Interviewer: One arginine stands out on this target, apolipoprotein M: it reaches from a strand to meet both acidic and hydrophobic side chains of an 85-residue minibinder.

The target sequence is: MIHNIWHYFLYLYGLFLDSLSVCDNNNRLSTLSINKTQFPSQYLGRWYFLAAAAIPGTTALETFTVMDNAEFSVRQCREEEKLDFRAAIRIKDGPCVPRKWIYLLPEGSIELRTEGHPDRLTQLFPPRCPHCVILKETDNSYARLLLYSRTPQLEEEFMEEFKKKSSCEGYTDILTLPQQQDYCQIED

The starting binder is: SPAFRALAVLIEKTLLTPDEIAAAREGAREFKRQLPDDPEVNANGTVIEKALDFAAANGGRLDDDTDIFVRYFLRYAARVQRAQQ

Predicted starting complex, target first:
């Protein structure tokens, strides 16, 4: 009888704590940790695309479902306001597909535009994971969050950080890519 | 096949005419008719139709990475058709 009372109290206390679960500043996207004197240089080099999130009921993630992996290389162009992005994407059970685009970086800004897509805005949100970055990509047609890591494997703790931050922004439709090693070669 | 060729356009171009959109939509539907018992063909054929609806509403422009999805779809459908023969 006494044990039943304590189990019931612990059960109710657990339900109470769940009802108090809120999205605080630690679970929100933030640009505060971006060092503007090292931007964009801090983000140049190699990245692995590991996960994405979208508003439920949209088609924003459907094309990612057929990717086994994707690797990116970021370089600064001779023009300081341009970043050269190149990717190699492995289709599930299939070939490699190269991708290339230019990000435009307006003077004094940490927000990116995509050359040829003036409606598209890309915003960077460094999470607690020190080797990760979250991109928010928006245009007239969709909005989605993209998780990139310096490493092709990501600790479960940091994947959960992405899922939580995404959910707190209303992006509850989550897709993770397989974390396999068979990467394509990025074309120069 | 006419269905294959109509969908292959989505790999080659990002901006489609209304006629290309209509032909590609019919191509996706034709694959679903040819392989009615394959749940992946049915689901992914519908995804392609939604991508074409997006293009029609967006001046004929496909969403990013539609070509990657279509490459996968055509490879998968061809594999299933060969296994049924």
């Amino acid at each position: 009888m006494i044990h039943n009372i304590w189990h019931y109290f612990l059960y109710l206390y657990g339900l109470f704590l769940d009802s108090l679960s809120v999205c605080d500043n630690n679970n929100r996207l933030s640009t505060l940790s971006i060092n503007k004197t090292q931007f964009p240089s801090q983000y140049l080099g190699r990245w692995y695309f590991l996960a994405a999130a979208a508003i439920p009921g949209t088609t924003a993630l459907e094309t990612f479902t057929v990717m086994d992996n994707a690797e990116f290389s970021v370089r600064q162009c001779r023009e300081e306001e341009k970043l050269d992005f190149r990717a190699a994407i492995r289709i599930k059970d299939g070939p490699c597909v190269p991708r290339k685009w230019i990000y435009l970086l307006p003077e004094g800004s940490i927000e990116l535009r995509t050359e040829g897509h003036p409606d598209r805005l890309t915003q960077l949100f460094p999470p607690r994971c020190p080797h990760c970055v979250i991109l928010k990509e928006t245009d007239n047609s969709y909005a989605r969050l993209l998780l990139y890591s310096r490493t092709p494997q990501l600790e479960e703790e940091f994947m959960e950080e992405f899922k939580k931050k995404s959910s707190c922004e209303g992006y509850t439709d989550i897709l993770t890519l397989p974390q396999q090693q068979d990467y394509c070669q990025i074309e120069d | 096949s006419p269905a294959f060729r109509a969908l292959a356009v989505l790999i080659e171009k990002t901006l489609l005419t209304p006629d290309e959109i209509a032909a590609a939509r019919e191509g996706a539907r034709e694959f679903k008719r040819q392989l009615p018992d394959d749940p992946e063909v049915n689901a992914n054929g519908t995804v392609i139709e939604k991508a074409l609806d997006f293009a029609a509403a967006n001046g004929g422009r496909l969403d990013d990475d539609t070509d990657i999805f279509v490459r996968y779809f055509l490879r998968y459908a061809a594999r299933v058709q060969r296994a049924q023969q």

How are its variants compared?

Designer: Each is set against the parent, the best design so far. The structures and the changes in binding are all computed, with nothing measured. That arginine is the target's R99, facing binder helix 4.

Interviewer: We begin in that helix with T66V. The threonine only grazes target T63. What happens?

Designer: The mutation is predicted to boost binding and is kept. Valine also just brushes T63, so the contacts don't explain the gain.

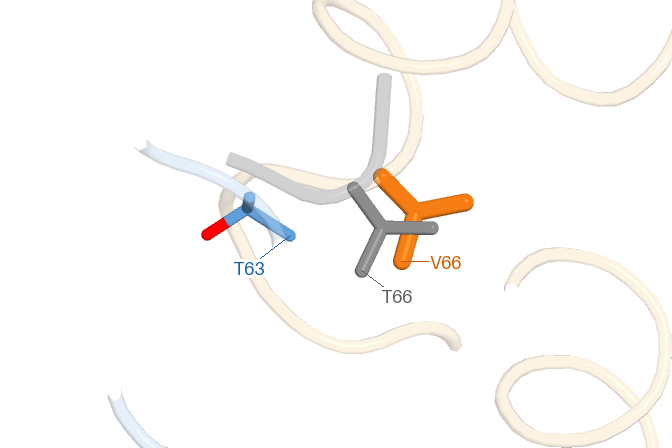
T66V beside target T63, with the old side chain gray, the new one orange and target residues blue. Each close-up shows one of several predicted models, with close polar atoms joined by dashes; the text follows the consensus of the predictions, so the two can differ.

Interviewer: What about R75Y, further along helix 4? The arginine hydrogen-bonds to the backbone of target D93 and rests against P95.

Designer: It ranks worse, so R75 stays. Tyrosine keeps that bond and lies against target G94 instead, while binder D65 gains a salt bridge to target R144 and binder R71 reaches target V97. This target loop may prefer a flexible, positive neighbor.

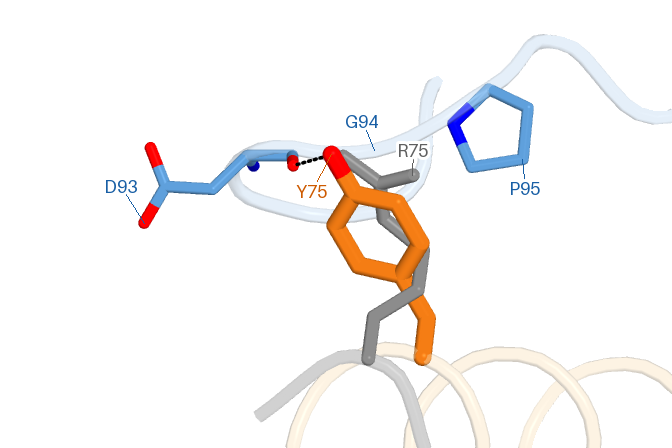
R75Y with target D93, G94 and P95.

Interviewer: D64T changes a binder loop aspartate that forms a salt bridge with target R120. How does it fare?

Designer: It brings a large predicted loss, with no reliable placement of the binder. Threonine is uncharged, so the missing salt bridge is a likely cause.

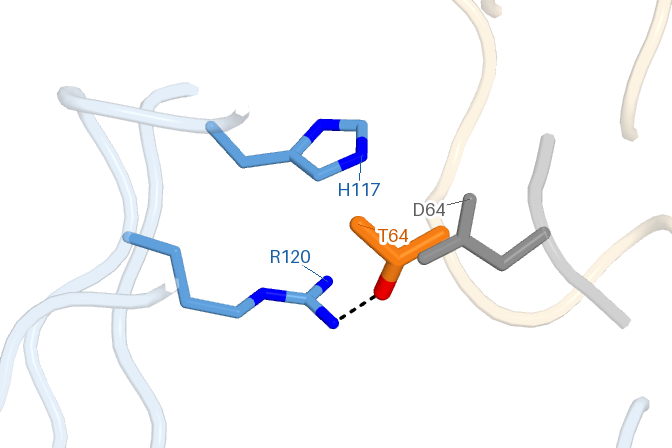
D64T with target H117 and R120.

Interviewer: Back on helix 4, Y72 lies against target V66, I91 and K92. What does Y72H do?

Designer: It comes out far behind in the prediction, and the binding position becomes uncertain. Histidine is smaller and probably covers that largely hydrophobic patch poorly.

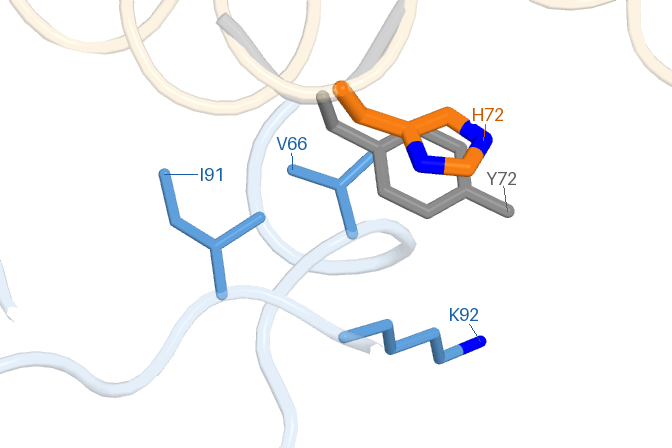
Y72H laid onto the parent's pose, with target V66, I91 and K92.

Interviewer: And D67R, on the same helix, where the aspartate pairs with target R99?

Designer: That is predicted to diminish binding sharply, and no convincing complex emerges. The reversal presumably sets one positive charge against another. The parent still carries only T66V.

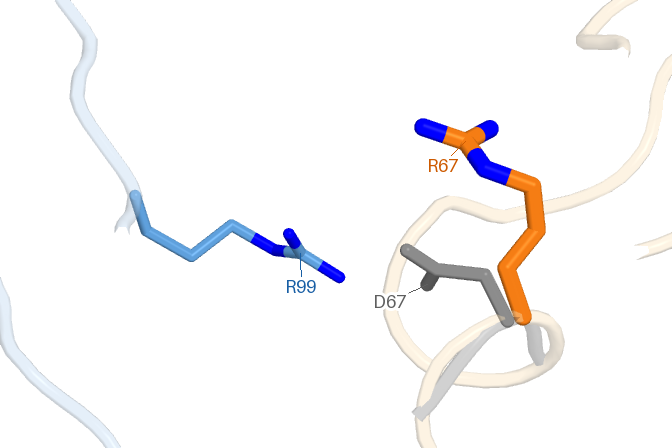
D67R laid onto the parent's pose, with target R99.

Interviewer: A51F+F54E moves to helix 3. A51 has no consistent target contact, and F54 merely skims target S141. What follows?

Designer: A large predicted gain, and both mutations join the parent. F51 settles against target T59 and E62, E54 touches and hydrogen-bonds to T59, and binder K50 now meets T59 too. The ring plausibly fills space that alanine leaves empty while glutamate supplies a polar partner, though their shares can't be separated.

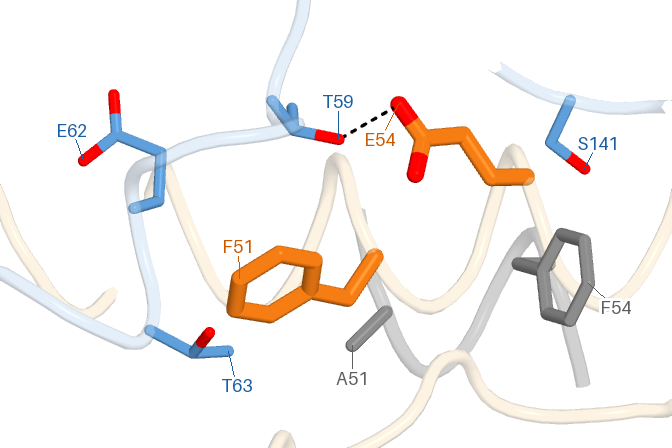
A51F+F54E with target T59, E62, T63 and S141.

Interviewer: Next is D63Y+F69N. In the binder loop, D63 touches and hydrogen-bonds to target Y142, near the similarly charged D139. On helix 4, F69 rests on target E62, T63 and V66.

Designer: The pair ranks far worse. Y63 retains the Y142 contacts and adds a hydrogen bond to target R144. N69 bonds to target T63 and the E62 backbone but leaves V66. The binder shifts, and its F51, I68 and R71 lose contact with target T59, R99 and I91, respectively. Added hydrogen bonds apparently don't repay the lost packing.

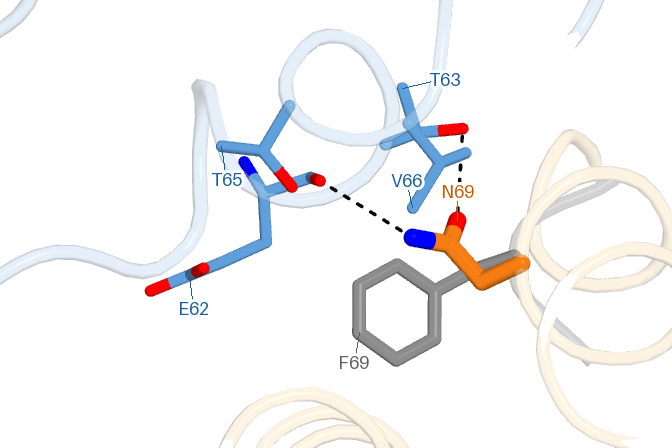
F69N with target E62, T63, T65 and V66.

Interviewer: What of D64M, at the loop aspartate paired with target R120?

Designer: The predicted loss is large, and the binder has no dependable orientation. Methionine offers length without charge. Taken with threonine, it suggests that R120 needs an acidic partner.

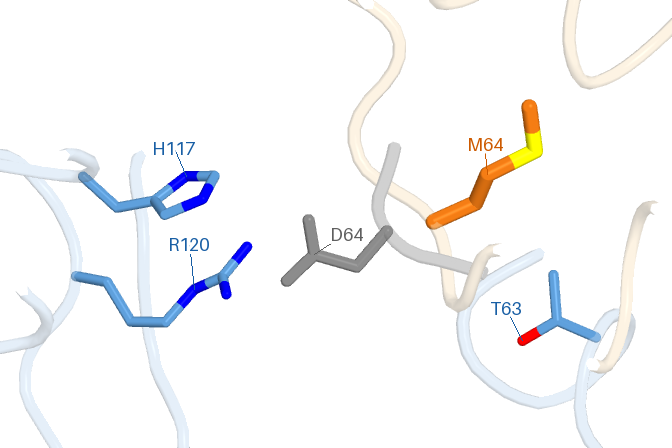
D64M laid onto the parent's pose, with target T63, H117 and R120.

Interviewer: I68M+F69H alters neighbors on helix 4. I68 sits against target I89, I91 and R99, and F69 against target E62, T63 and V66. The result?

Designer: It falls far behind in the prediction. M68 trades target R99 for M67 and V97, and H69 loses target V66. Binder D64 and D65 gain hydrogen bonds, but K50 and F51 come away from target T59, and F51 from E62. Poorer packing may be responsible, through either mutation.

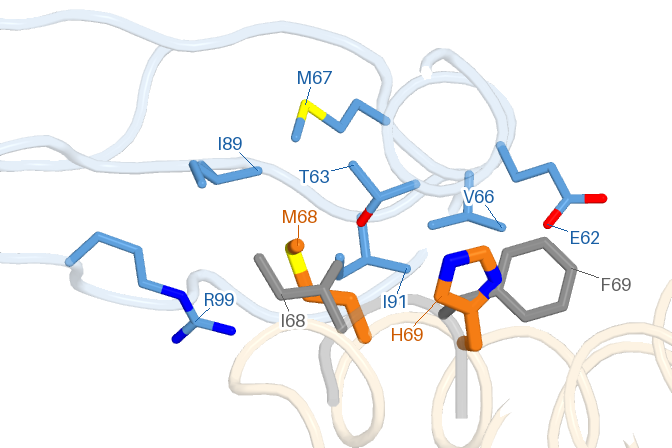
I68M+F69H with target E62, T63, V66, M67, I89, I91 and R99.

Interviewer: How about F51Q+D67E? The ring lies on target T59 and E62, and the aspartate bridges to target R99.

Designer: Together they are predicted to diminish binding greatly. Q51 touches target T63 instead, E67 only brushes target V97 and R99, and binder I68 loses R99. New contacts, including a salt bridge from binder K50 to target E62, seem unable to replace the ring and the original charge pair.

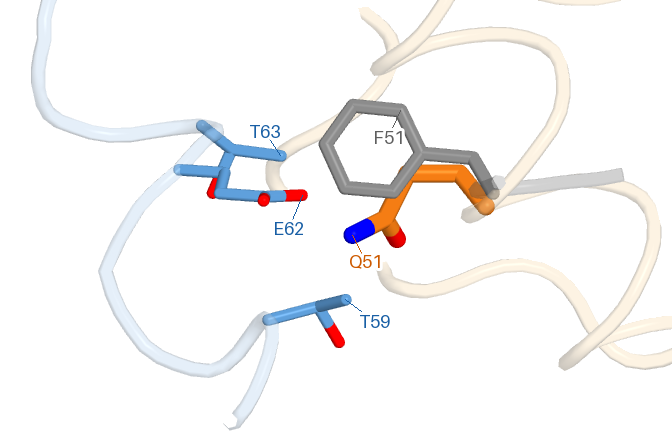
F51Q with target T59, E62 and T63.

Interviewer: This round is F69Y+R71F, both on helix 4. F69 covers target E62, T63 and V66, while R71 leans on target I91.

Designer: It ranks far worse and is set aside. Y69 loses target T63, and F71 moves from I91 to target P95 and V97. The added hydroxyl may fit badly, or leaving I91 may be costly; the pair can't tell us which.

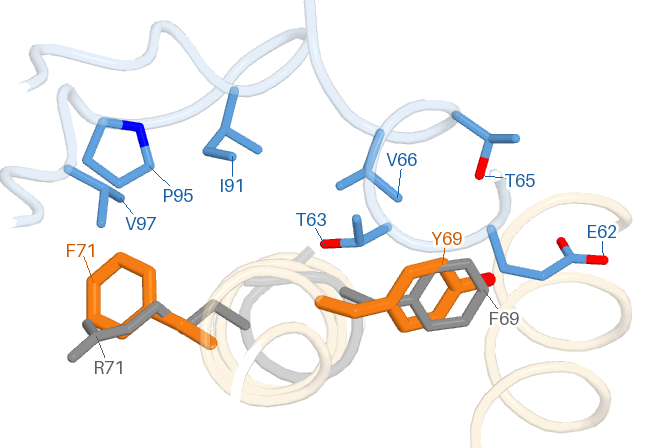
F69Y+R71F with target E62, T63, T65, V66, I91, P95 and V97.

Interviewer: And F31L+D64E? F31, in helix 2, makes no lasting target contact, and D64 has its salt bridge to target R120.

Designer: This variant comes out ahead in the prediction and becomes the parent. L31 still has no steady contact. E64 keeps the bridge and adds a hydrogen bond to target H117. The same charge with longer reach is a plausible explanation, although F31L could contribute.

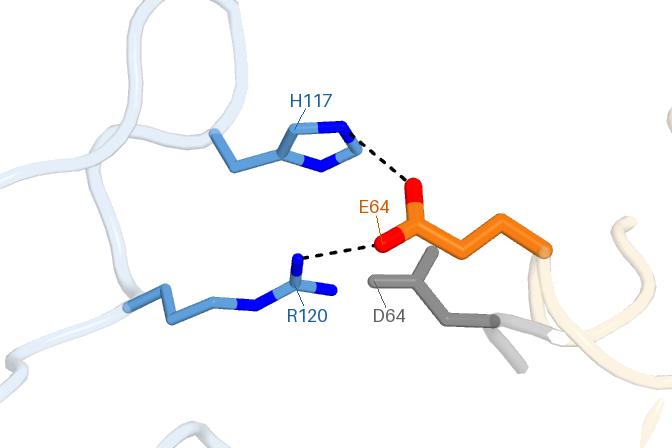
D64E with target H117 and R120.

Interviewer: Next door in the loop, binder D63 hydrogen-bonds to target Y142. What does D63R give?

Designer: Predicted binding is about unchanged, so D63 stays. Arginine lies against target Y142 and T59 and hydrogen-bonds to T59, while binder R75 loses target G94. These changes may simply cancel.

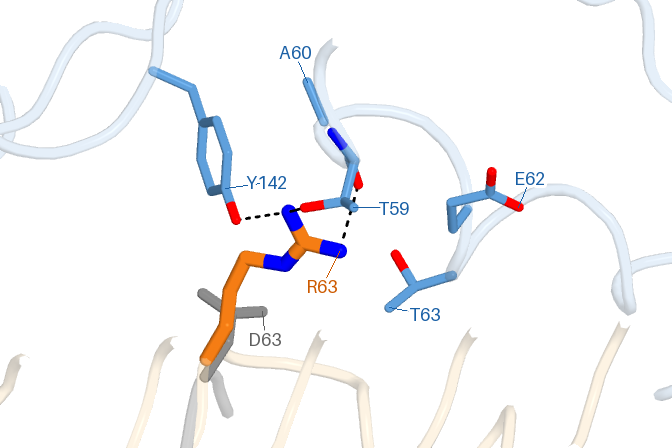
D63R with target T59, A60, E62, T63 and Y142.

Interviewer: Consider V47I+D67S. V47, on helix 3, touches target E62, and D67 pairs with target R99.

Designer: It ranks about level, and neither mutation is kept. I47 still touches E62, and S67 hydrogen-bonds to R99. Nearby packing rearranges, and binder D65 loses its bridge to target R144. A small polar partner may suffice for R99, unless isoleucine masks a cost.

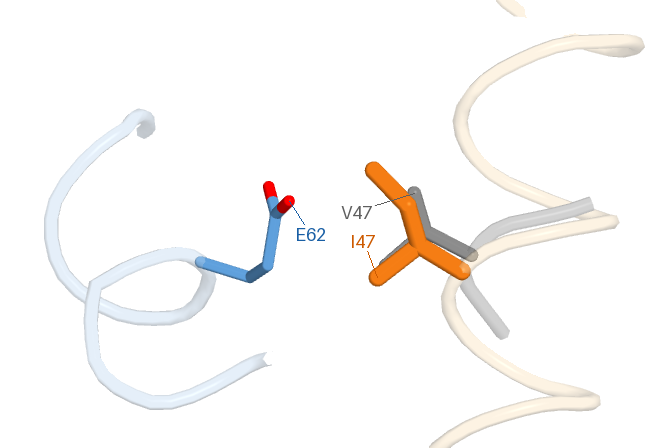
V47I with target E62.

Interviewer: What happens with V47R+F69R? The valine meets target E62, and the phenylalanine meets target E62, T63 and V66.

Designer: There is a large predicted loss. R47 adds a salt bridge to E62, and R69 hydrogen-bonds to target T65 and the E62 backbone. However, the ring's packing disappears, and binder E54 loses target T59. Again, polar contacts seem a poor substitute for close hydrophobic fit.

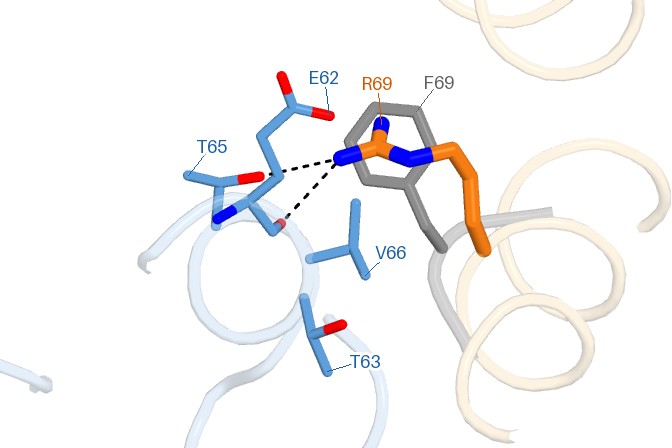
F69R with target E62, T63, T65 and V66.

Interviewer: Which design ranks best overall?

Designer: The one carrying F31L+A51F+F54E+D64E+T66V. It ranks far better than the start, and its interface is confidently predicted.

Its sequence is: SPAFRALAVLIEKTLLTPDEIAAAREGARELKRQLPDDPEVNANGTVIEKFLDEAAANGGRLDEDVDIFVRYFLRYAARVQRAQQ

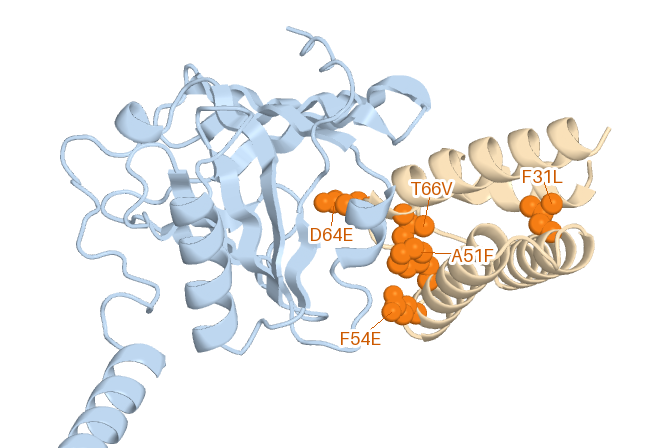
The whole final complex, with the target pale blue, the binder pale orange and side chains that differ from the start as orange spheres.

Interviewer: So what does this target want from a binder?

Designer: The predictions favor a hydrophobic center on helix 4, with binder I68, F69 and Y72 covering target T63, V66, M67 and I91. Histidine at 72 ranks far worse, as does every variant replacing F69, though each of those carries another mutation. On helix 3, they favor aromatic F51 together with E54, around target T59 and E62.

At the edges, they favor an acid at binder 64 for target R120, with glutamate also reaching H117. Binder 67 suits a short acidic or polar side chain facing target R99, and at 75 arginine is preferred to tyrosine beside target D93. Binder 63 accepts either charge. The predictions argue against neutral residues at 64, a positive one at 67, and trading aromatic packing for extra hydrogen bonds.